# Notebook: a nanobody against the HTH araC/xylS-type domain-containing protein from Weeksellaceae

Target, numbered sequentially from its first residue: MSSDIFSLQKSETHQKNIRCIRRKLKTNPPIAPVQTLEILPPANPIPDKKIYDEILQKLETFEAELGFTEKGITLKKLSEKLDTNSKYLSQVINEKKNISFSKYIAELRINYITQLMYNDKKILNLTVESLAEKCGIPSRQNFSDLFLEINGIRPTDFIKNEKKNKNITNV

Starting binder, a nanobody numbered the same way: QVQLQESGGGLVQPGGSLRLSCAASGTDLSVGTPGWYRQAPGKERELVASIIYDGRLHYAESVEGRFTISRDNVKNTLYLQMNSLKPEDTAMYYCRDNTEGSWGQGTQVTVSS

Predicted complex (target, then binder):
Amino acid sequence: MSSDIFSLQKSETHQKNIRCIRRKLKTNPPIAPVQTLEILPPANPIPDKKIYDEILQKLETFEAELGFTEKGITLKKLSEKLDTNSKYLSQVINEKKNISFSKYIAELRINYITQLMYNDKKILNLTVESLAEKCGIPSRQNFSDLFLEINGIRPTDFIKNEKKNKNITNV
Amino acid sequence: QVQLQESGGGLVQPGGSLRLSCAASGTDLSVGTPGWYRQAPGKERELVASIIYDGRLHYAESVEGRFTISRDNVKNTLYLQMNSLKPEDTAMYYCRDNTEGSWGQGTQVTVSS
């Protein structure tokens, strides 16, 4: 079945996208979205430094504990959990990450499940619906769309290529 | 069935060092998000250090620069090197696999003042 590697333009595009994903994962930090904008003034006032640092530390703990895999996270709910207000939380996320709250959560969820799929063969045997649930995205269709948007490849195609790559390494 | 077994706690003088170990079975720490938590008497359990799913290291502000988290993927064991220990570090220390949500039984660290 090695002819599939040479006969499909989609296959070459998927391989490029997979190599990009592997490079991002090997460098450890999630790759931030490309920001083509120059340095601009913040859209909203930044909280004073003490409050900013407290929120940032709470966000780092939230990420470390996989809090983003909980279903139904909203800016309001998270701000309540972190004992802060939605305006401050949004400002910290926008300033530190250069993205909206919803994009921040989506990227955490997709990057997390992508890393699991790369590292753990058992994860590759889950259904797309189960992968969506595992990272906290309630809709299979929304998961597939976000995965494509962030990774440049659909989950099913990523799984197929990861299974093939692991088999190729045997010889 | 996930099992996490902590060891390496004990009594130490301020400024001393300890190395905690957590042997894991039933889960693979190399693909998870393992971490160390601690609970001092009368306080809630708090995250001390973790290895995040993307390989980044996270430390609580109170221990940064003094503690070092690491793992041995061959032994499936998580470590916490604790240097420059303070009385405030006295607590029960727990290993956790955040991917599975499993806890160890804990190991006591006491820093006598």

Structures and binding effects here are all computed, not measured, and any of them could be wrong.

## G101K

The first edit is in CDR3, at binder residue G101, which has no steady contact with the target in the starting design. Once G101K is introduced, the binder becomes neither a tighter nor a weaker binder, by prediction. K101 does form a modelled salt bridge with target E70, a natural match of opposite charges. Elsewhere, binder R56 loses its packing against target P29. One contact arrives as another leaves, which may be why the net effect is so small. The edit is not carried forward, and the starting design remains the running best.

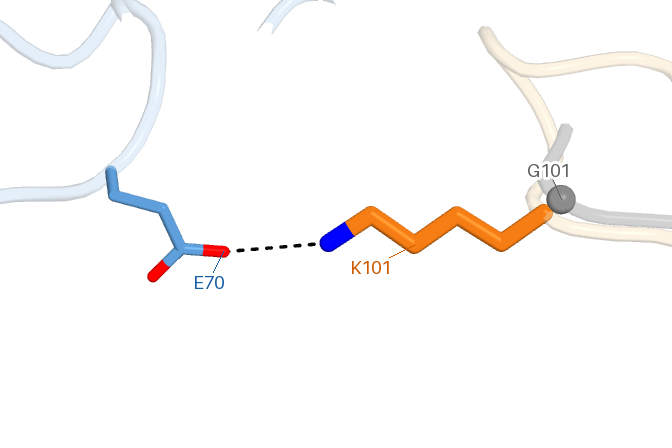
Close-up of G101K near target E70, with the old side chain in gray, the new one in orange and the target's residues in blue. Dashes in these pictures mark polar contacts in a single prediction; the text counts only contacts that most of the models share.

## Y53T

Binder Y53 is in CDR2, where its aromatic ring packs against target L66, F68, Y112 and Q115. The edit replaces it with threonine. The Y53T form of the binder is predicted to grip the target far less tightly. The model no longer settles on a placement for the binder, so no new contacts can be read for T53. Threonine is much smaller and has no ring, so it probably cannot cover the surface that tyrosine covers. The running best is still the starting design.

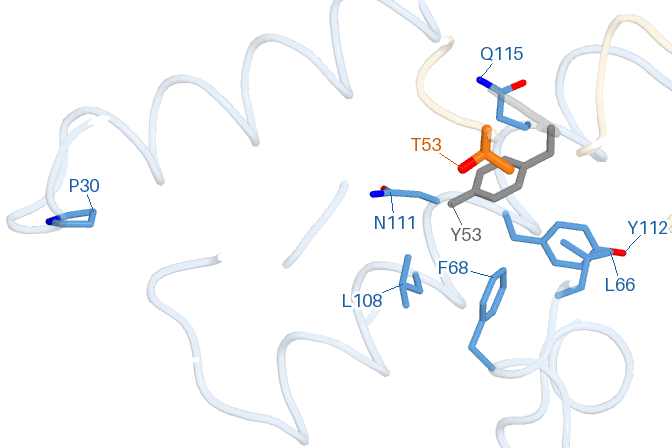
Close-up of Y53T, with target residues P30, L66, F68, L108, N111, Y112 and Q115 drawn.

## V31F + T99D

This design changes two binder loops at once. V31, in CDR1, packs against target N119 and D120. T99, in CDR3, makes only light contact with target L66 and Y112. Consider V31F + T99D. Relative to the running best, the predicted affinity of this binder for the target is greatly lowered. Neither new side chain has a reliable modelled position. The contacts do not explain the result, and with two edits made together, neither can be singled out. Both are dropped.

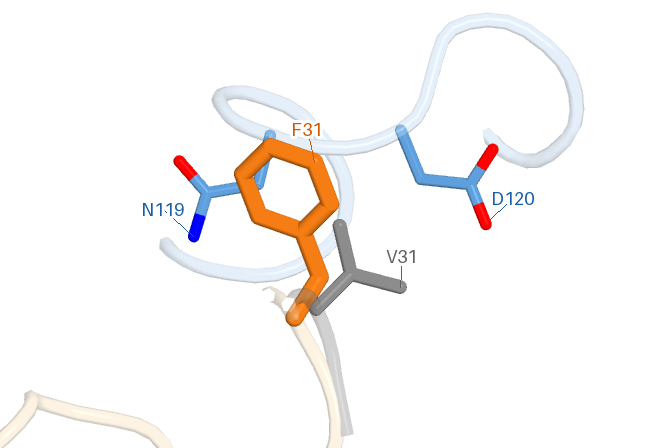
Close-up of V31F, laid onto the earlier design's pose, with target residues N119 and D120 drawn.

## P34Q + N98Q

Binder P34, in CDR1, has no steady target contact. Binder N98, in CDR3, lightly touches target A64, E65 and L66. Both become glutamine. Once P34Q + N98Q is introduced, the binder becomes a tighter binder, by prediction. The side chain of Q98 now hydrogen-bonds to the backbone of target A64 and packs against target L66, while binder L47, a framework residue, gains packing on A64. Q34 still touches nothing steadily. Glutamine is longer than asparagine, which may help residue 98 reach the target, but the two edits are not tested apart. Both are carried forward in the new running best.

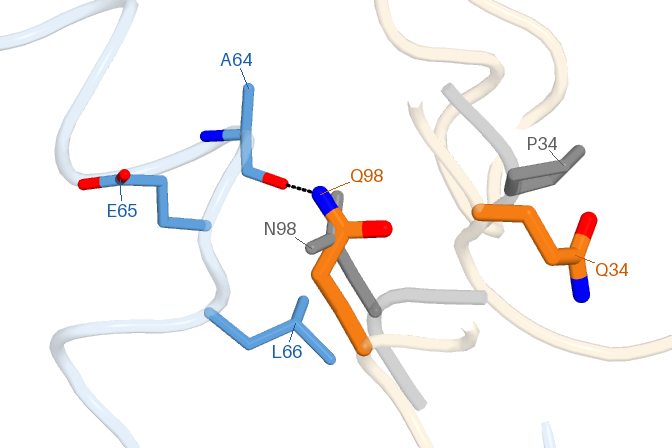
Close-up of P34Q and N98Q, with target residues A64, E65 and L66 drawn.

## V31I + Y53R + R56V

Three binder positions change here. In the running best, V31 packs on target D120, Y53 packs on target L66, Y112 and Q115, and R56, in CDR2, holds a salt bridge with target E63. The V31I + Y53R + R56V form of the binder is predicted to grip the target far less tightly. No dependable pose emerges for any of the three new side chains. The design gives up both the ring at 53 and the positive charge at 56, and either loss could plausibly be costly, but this design cannot say how the blame divides. The running best is unchanged.

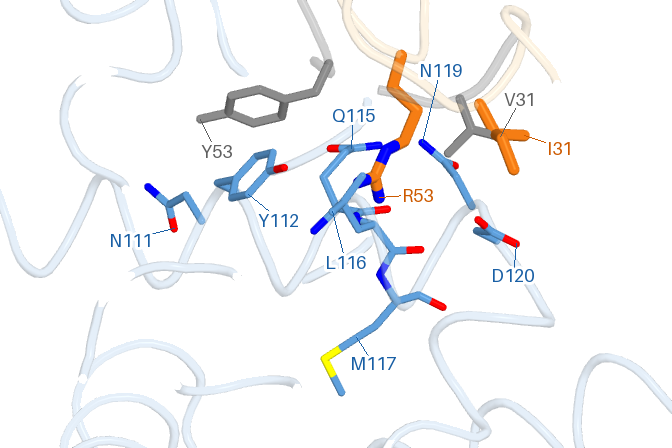
Close-up of V31I and Y53R, laid onto the earlier design's pose, with target residues N111, Y112, Q115, L116, M117, N119 and D120 drawn.

## V31N + Y59Q

Binder V31 again packs on target D120, and binder Y59, in CDR2, brushes target Q57. The edits are to asparagine and glutamine. Consider V31N + Y59Q. Relative to the running best, the predicted affinity of this binder for the target is neither raised nor lowered. N31 packs on target N119 instead of D120, and Q59 has no steady contact. Elsewhere, the side chain of binder S50 gains a hydrogen bond to the backbone of target A64, and Q98 packs on target E65. L47 loses A64, and binder H58 loses target T61. These gains and losses may roughly cancel. Neither edit is kept.

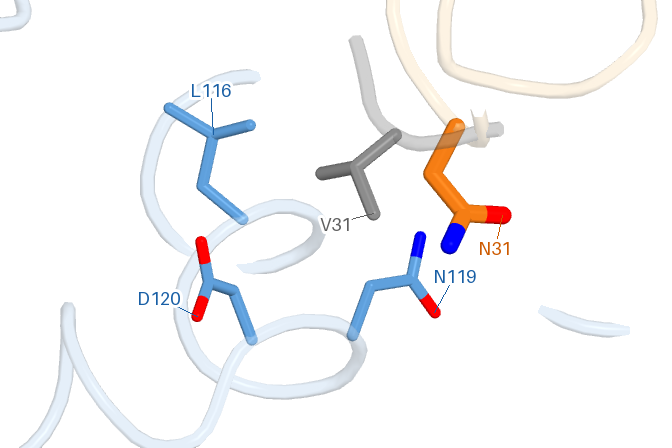
Close-up of V31N, with target residues L116, N119 and D120 drawn.

## R56Y + Q98K + T99W

All three binder residues face the target in the running best. R56 pairs with target E63, Q98 hydrogen-bonds to the backbone of target A64 and packs on L66, and T99 lightly touches target L66, Y112, L116 and K134. Once R56Y + Q98K + T99W is introduced, the binder becomes a far weaker binder, by prediction. The model finds no trustworthy position for the new side chains. Tyrosine at 56 lacks the positive charge that paired with E63, which is one possible cause among three. The running best stands.

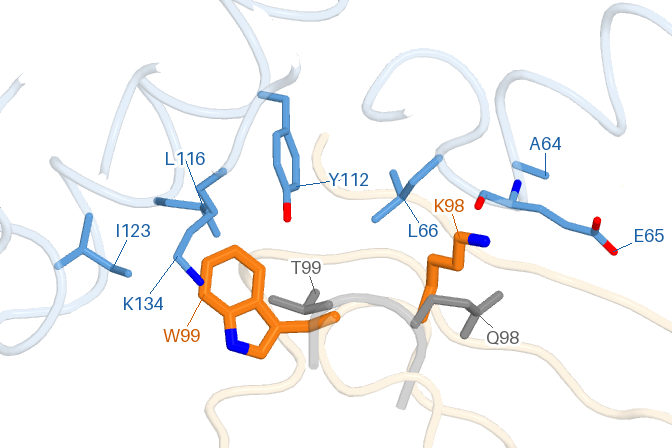
Close-up of Q98K and T99W, with target residues A64, E65, L66, Y112, L116, I123 and K134 drawn.

## R56L

This design changes binder R56 alone, again removing the partner of target E63. The R56L form of the binder is predicted to grip the target far less tightly. As no stable placement is modelled, L56 has no contacts to report. Leucine is uncharged and cannot form a salt bridge with E63, which likely accounts for much of the loss. Unlike the previous design, this one isolates the position: in this running best, arginine at 56 matters. The edit is set aside.

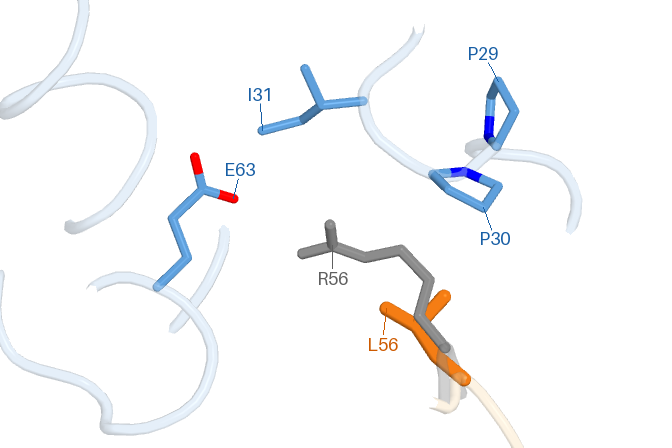
Close-up of R56L, laid onto the earlier design's pose, with target residues P29, P30, I31 and E63 drawn.

## Q98S

Binder Q98 is now tested by itself. Its side chain hydrogen-bonds to the backbone of target A64 and packs on target L66. Consider Q98S. Relative to the running best, the predicted affinity of this binder for the target is lowered. S98 still packs on L66, but the hydrogen bond to A64 is gone, and binder L47 loses its packing on A64 too. Serine is shorter than glutamine and probably falls short of A64. Q98 stays in the running best.

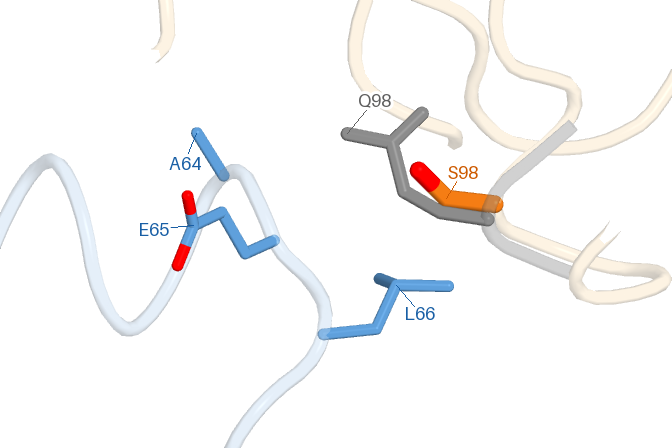
Close-up of Q98S, with target residues A64, E65 and L66 drawn.

## T99E

Binder T99 only grazes target L66, Y112, L116 and K134. The edit puts a longer, negatively charged side chain there. Once T99E is introduced, the binder becomes a far weaker binder, by prediction. The modelled placement is too uncertain to show what E99 touches. With target K134 close by, a negative charge might have been expected to help, so the contacts leave this result unexplained. T99 is retained.

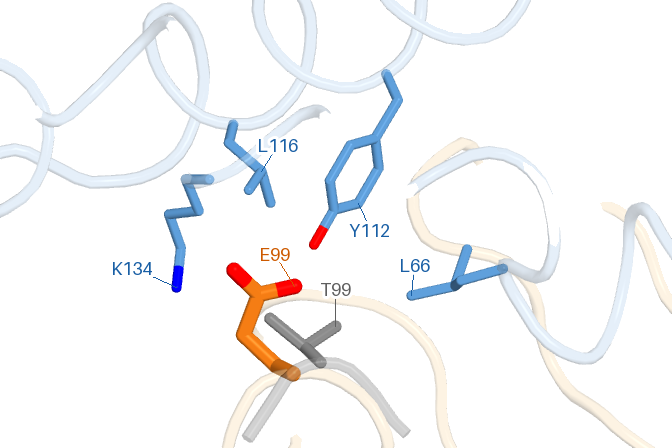
Close-up of T99E, laid onto the earlier design's pose, with target residues L66, Y112, L116 and K134 drawn.

## G32P + I52K + T99I

Binder G32, in CDR1, lightly touches target L116. Binder I52, in CDR2, packs on target A64, and T99 has the same light contacts as before. The G32P + I52K + T99I form of the binder is predicted to grip the target far less tightly. None of the new residues can be placed with confidence. Lysine puts a charge where a greasy side chain had packed on A64, a likely cost, but the three edits cannot be separated. None is carried forward.

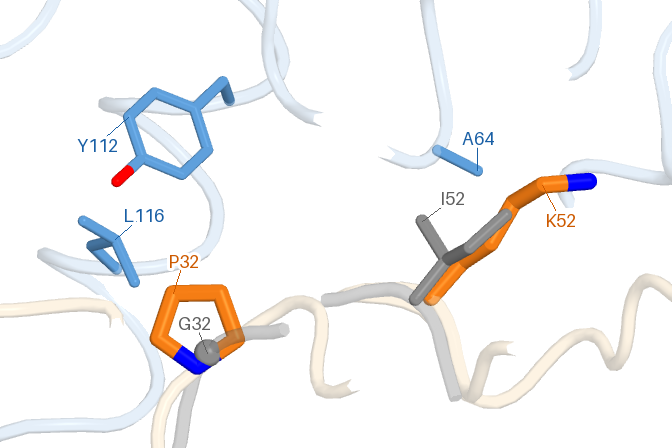
Close-up of G32P and I52K, laid onto the earlier design's pose, with target residues A64, Y112 and L116 drawn.

## T99D

Binder T99 changes alone once more, this time to the shorter of the two acidic residues. Consider T99D. Relative to the running best, the predicted affinity of this binder for the target is raised. D99 forms a hydrogen bond with target Y112, and the side chain of binder S50 gains one to the backbone of target A64, while L47 loses its packing on A64. A polar, acidic side chain can bond to tyrosine in a way the lightly touching threonine did not, which may explain the gain. D99 joins the running best.

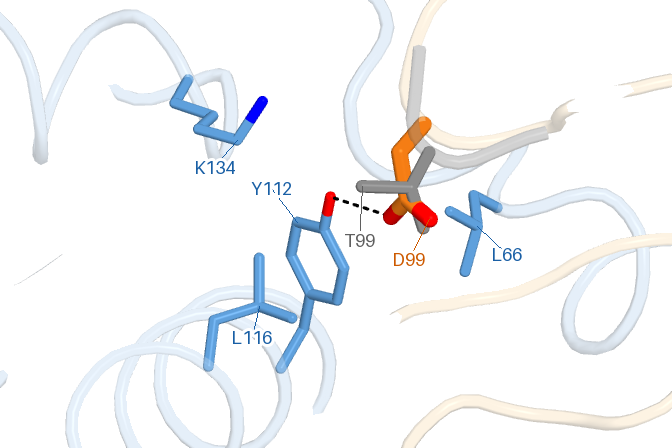
Close-up of T99D, with target residues L66, Y112, L116 and K134 drawn.

## V31F

Binder V31 packs on target N119 and D120 in the new running best, and phenylalanine now takes its place. Once V31F is introduced, the binder becomes a tighter binder, by prediction. F31 packs on the same two residues, probably with more surface because its side chain is larger. Binder D28 also gains a salt bridge with target K122, and Q98 packs on target E65. F31 and D99 failed together earlier, when the binder still had P34 and N98, so the predicted value of an edit depends on its background. F31 is carried forward.

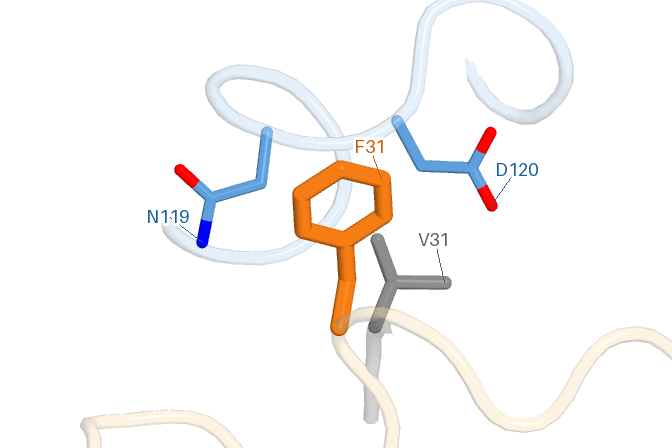
Close-up of V31F, with target residues N119 and D120 drawn.

## Q98I

In this running best, binder Q98 packs on target E65 and L66, and its hydrogen bond to A64 is no longer seen. The edit is to isoleucine. The Q98I form of the binder is predicted to grip the target just as tightly. I98 packs on the same two residues, though the salt bridge between binder D28 and target K122 disappears. Isoleucine has enough bulk to keep the local packing, which may be why little changes. Q98 remains.

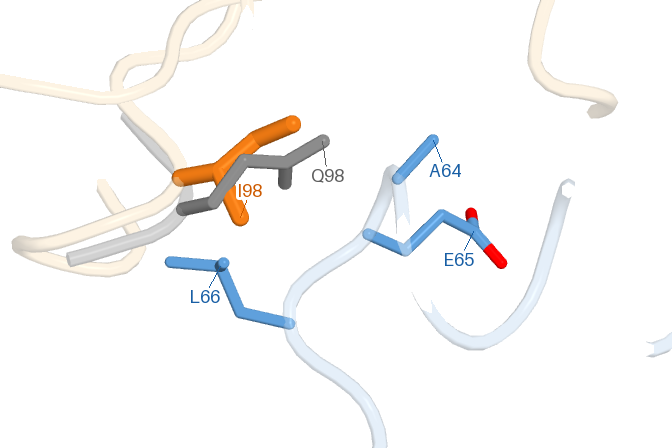
Close-up of Q98I, with target residues A64, E65 and L66 drawn.

## S50G + D99E + G101K

Binder S50, in CDR2, hydrogen-bonds through its side chain to the backbone of target A64. D99 hydrogen-bonds to target Y112, and G101 has no steady contact. Consider S50G + D99E + G101K. Relative to the running best, the predicted affinity of this binder for the target is raised. G50 loses the contact with A64, and K101 only grazes target T69 and E70. E99 keeps the hydrogen bond to Y112, packs on it, and adds a salt bridge with target K134. That pairing of opposite charges is the likeliest source of the gain, though the edits are not tested separately. All three are carried forward.

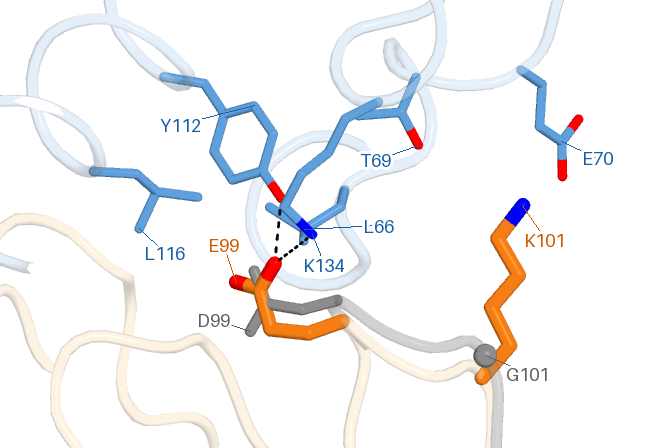
Close-up of D99E and G101K, with target residues L66, T69, E70, Y112, L116 and K134 drawn.

## The final design

The last running best is the best design overall, and it is predicted to bind far more tightly than the start. It carries V31F, P34Q, S50G, N98Q, T99E and G101K.

Final binder: QVQLQESGGGLVQPGGSLRLSCAASGTDLSFGTQGWYRQAPGKERELVAGIIYDGRLHYAESVEGRFTISRDNVKNTLYLQMNSLKPEDTAMYYCRDQEEKSWGQGTQVTVSS

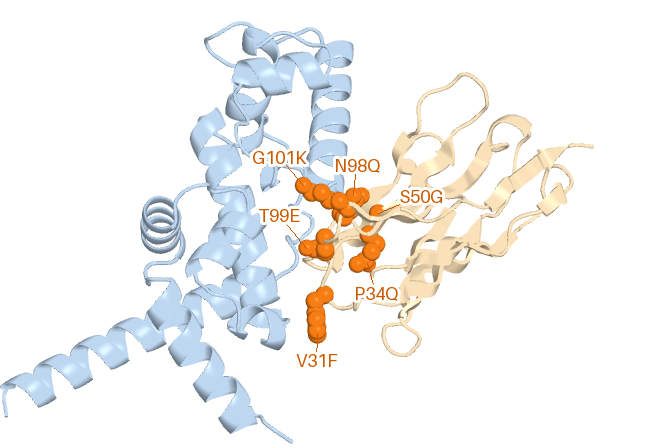
The whole final complex, with the target in pale blue, the binder in pale orange and the side chains that differ from the start as orange spheres.

## What this target wants from a binder

The predictions favor an aromatic side chain at binder position 53, where tyrosine packs on target L66, Y112 and Q115; threonine there is predicted to be very costly. Position 31 favors phenylalanine against N119 and D120, at least once Q34, Q98 and D99 are present. Position 52 appears to suit a greasy residue against A64, though lysine was tried there only alongside other edits.

Position 98 favors a side chain with some length or bulk. Glutamine and isoleucine come out level in the later background, while serine looks too small in the earlier one. Position 99 favors an acid near Y112 and K134, but with a caution: glutamate alone fails in an earlier background and succeeds later beside F31, G50 and K101.

Arginine at 56 is best kept, since replacing it with leucine is predicted to be very costly. Its salt bridge with E63 is not among the final design's confident contacts, however, so its role there is less certain. The broader advice is to avoid shrinking the central tyrosine or removing the charge at 56, and to retest a failed edit when its surroundings change.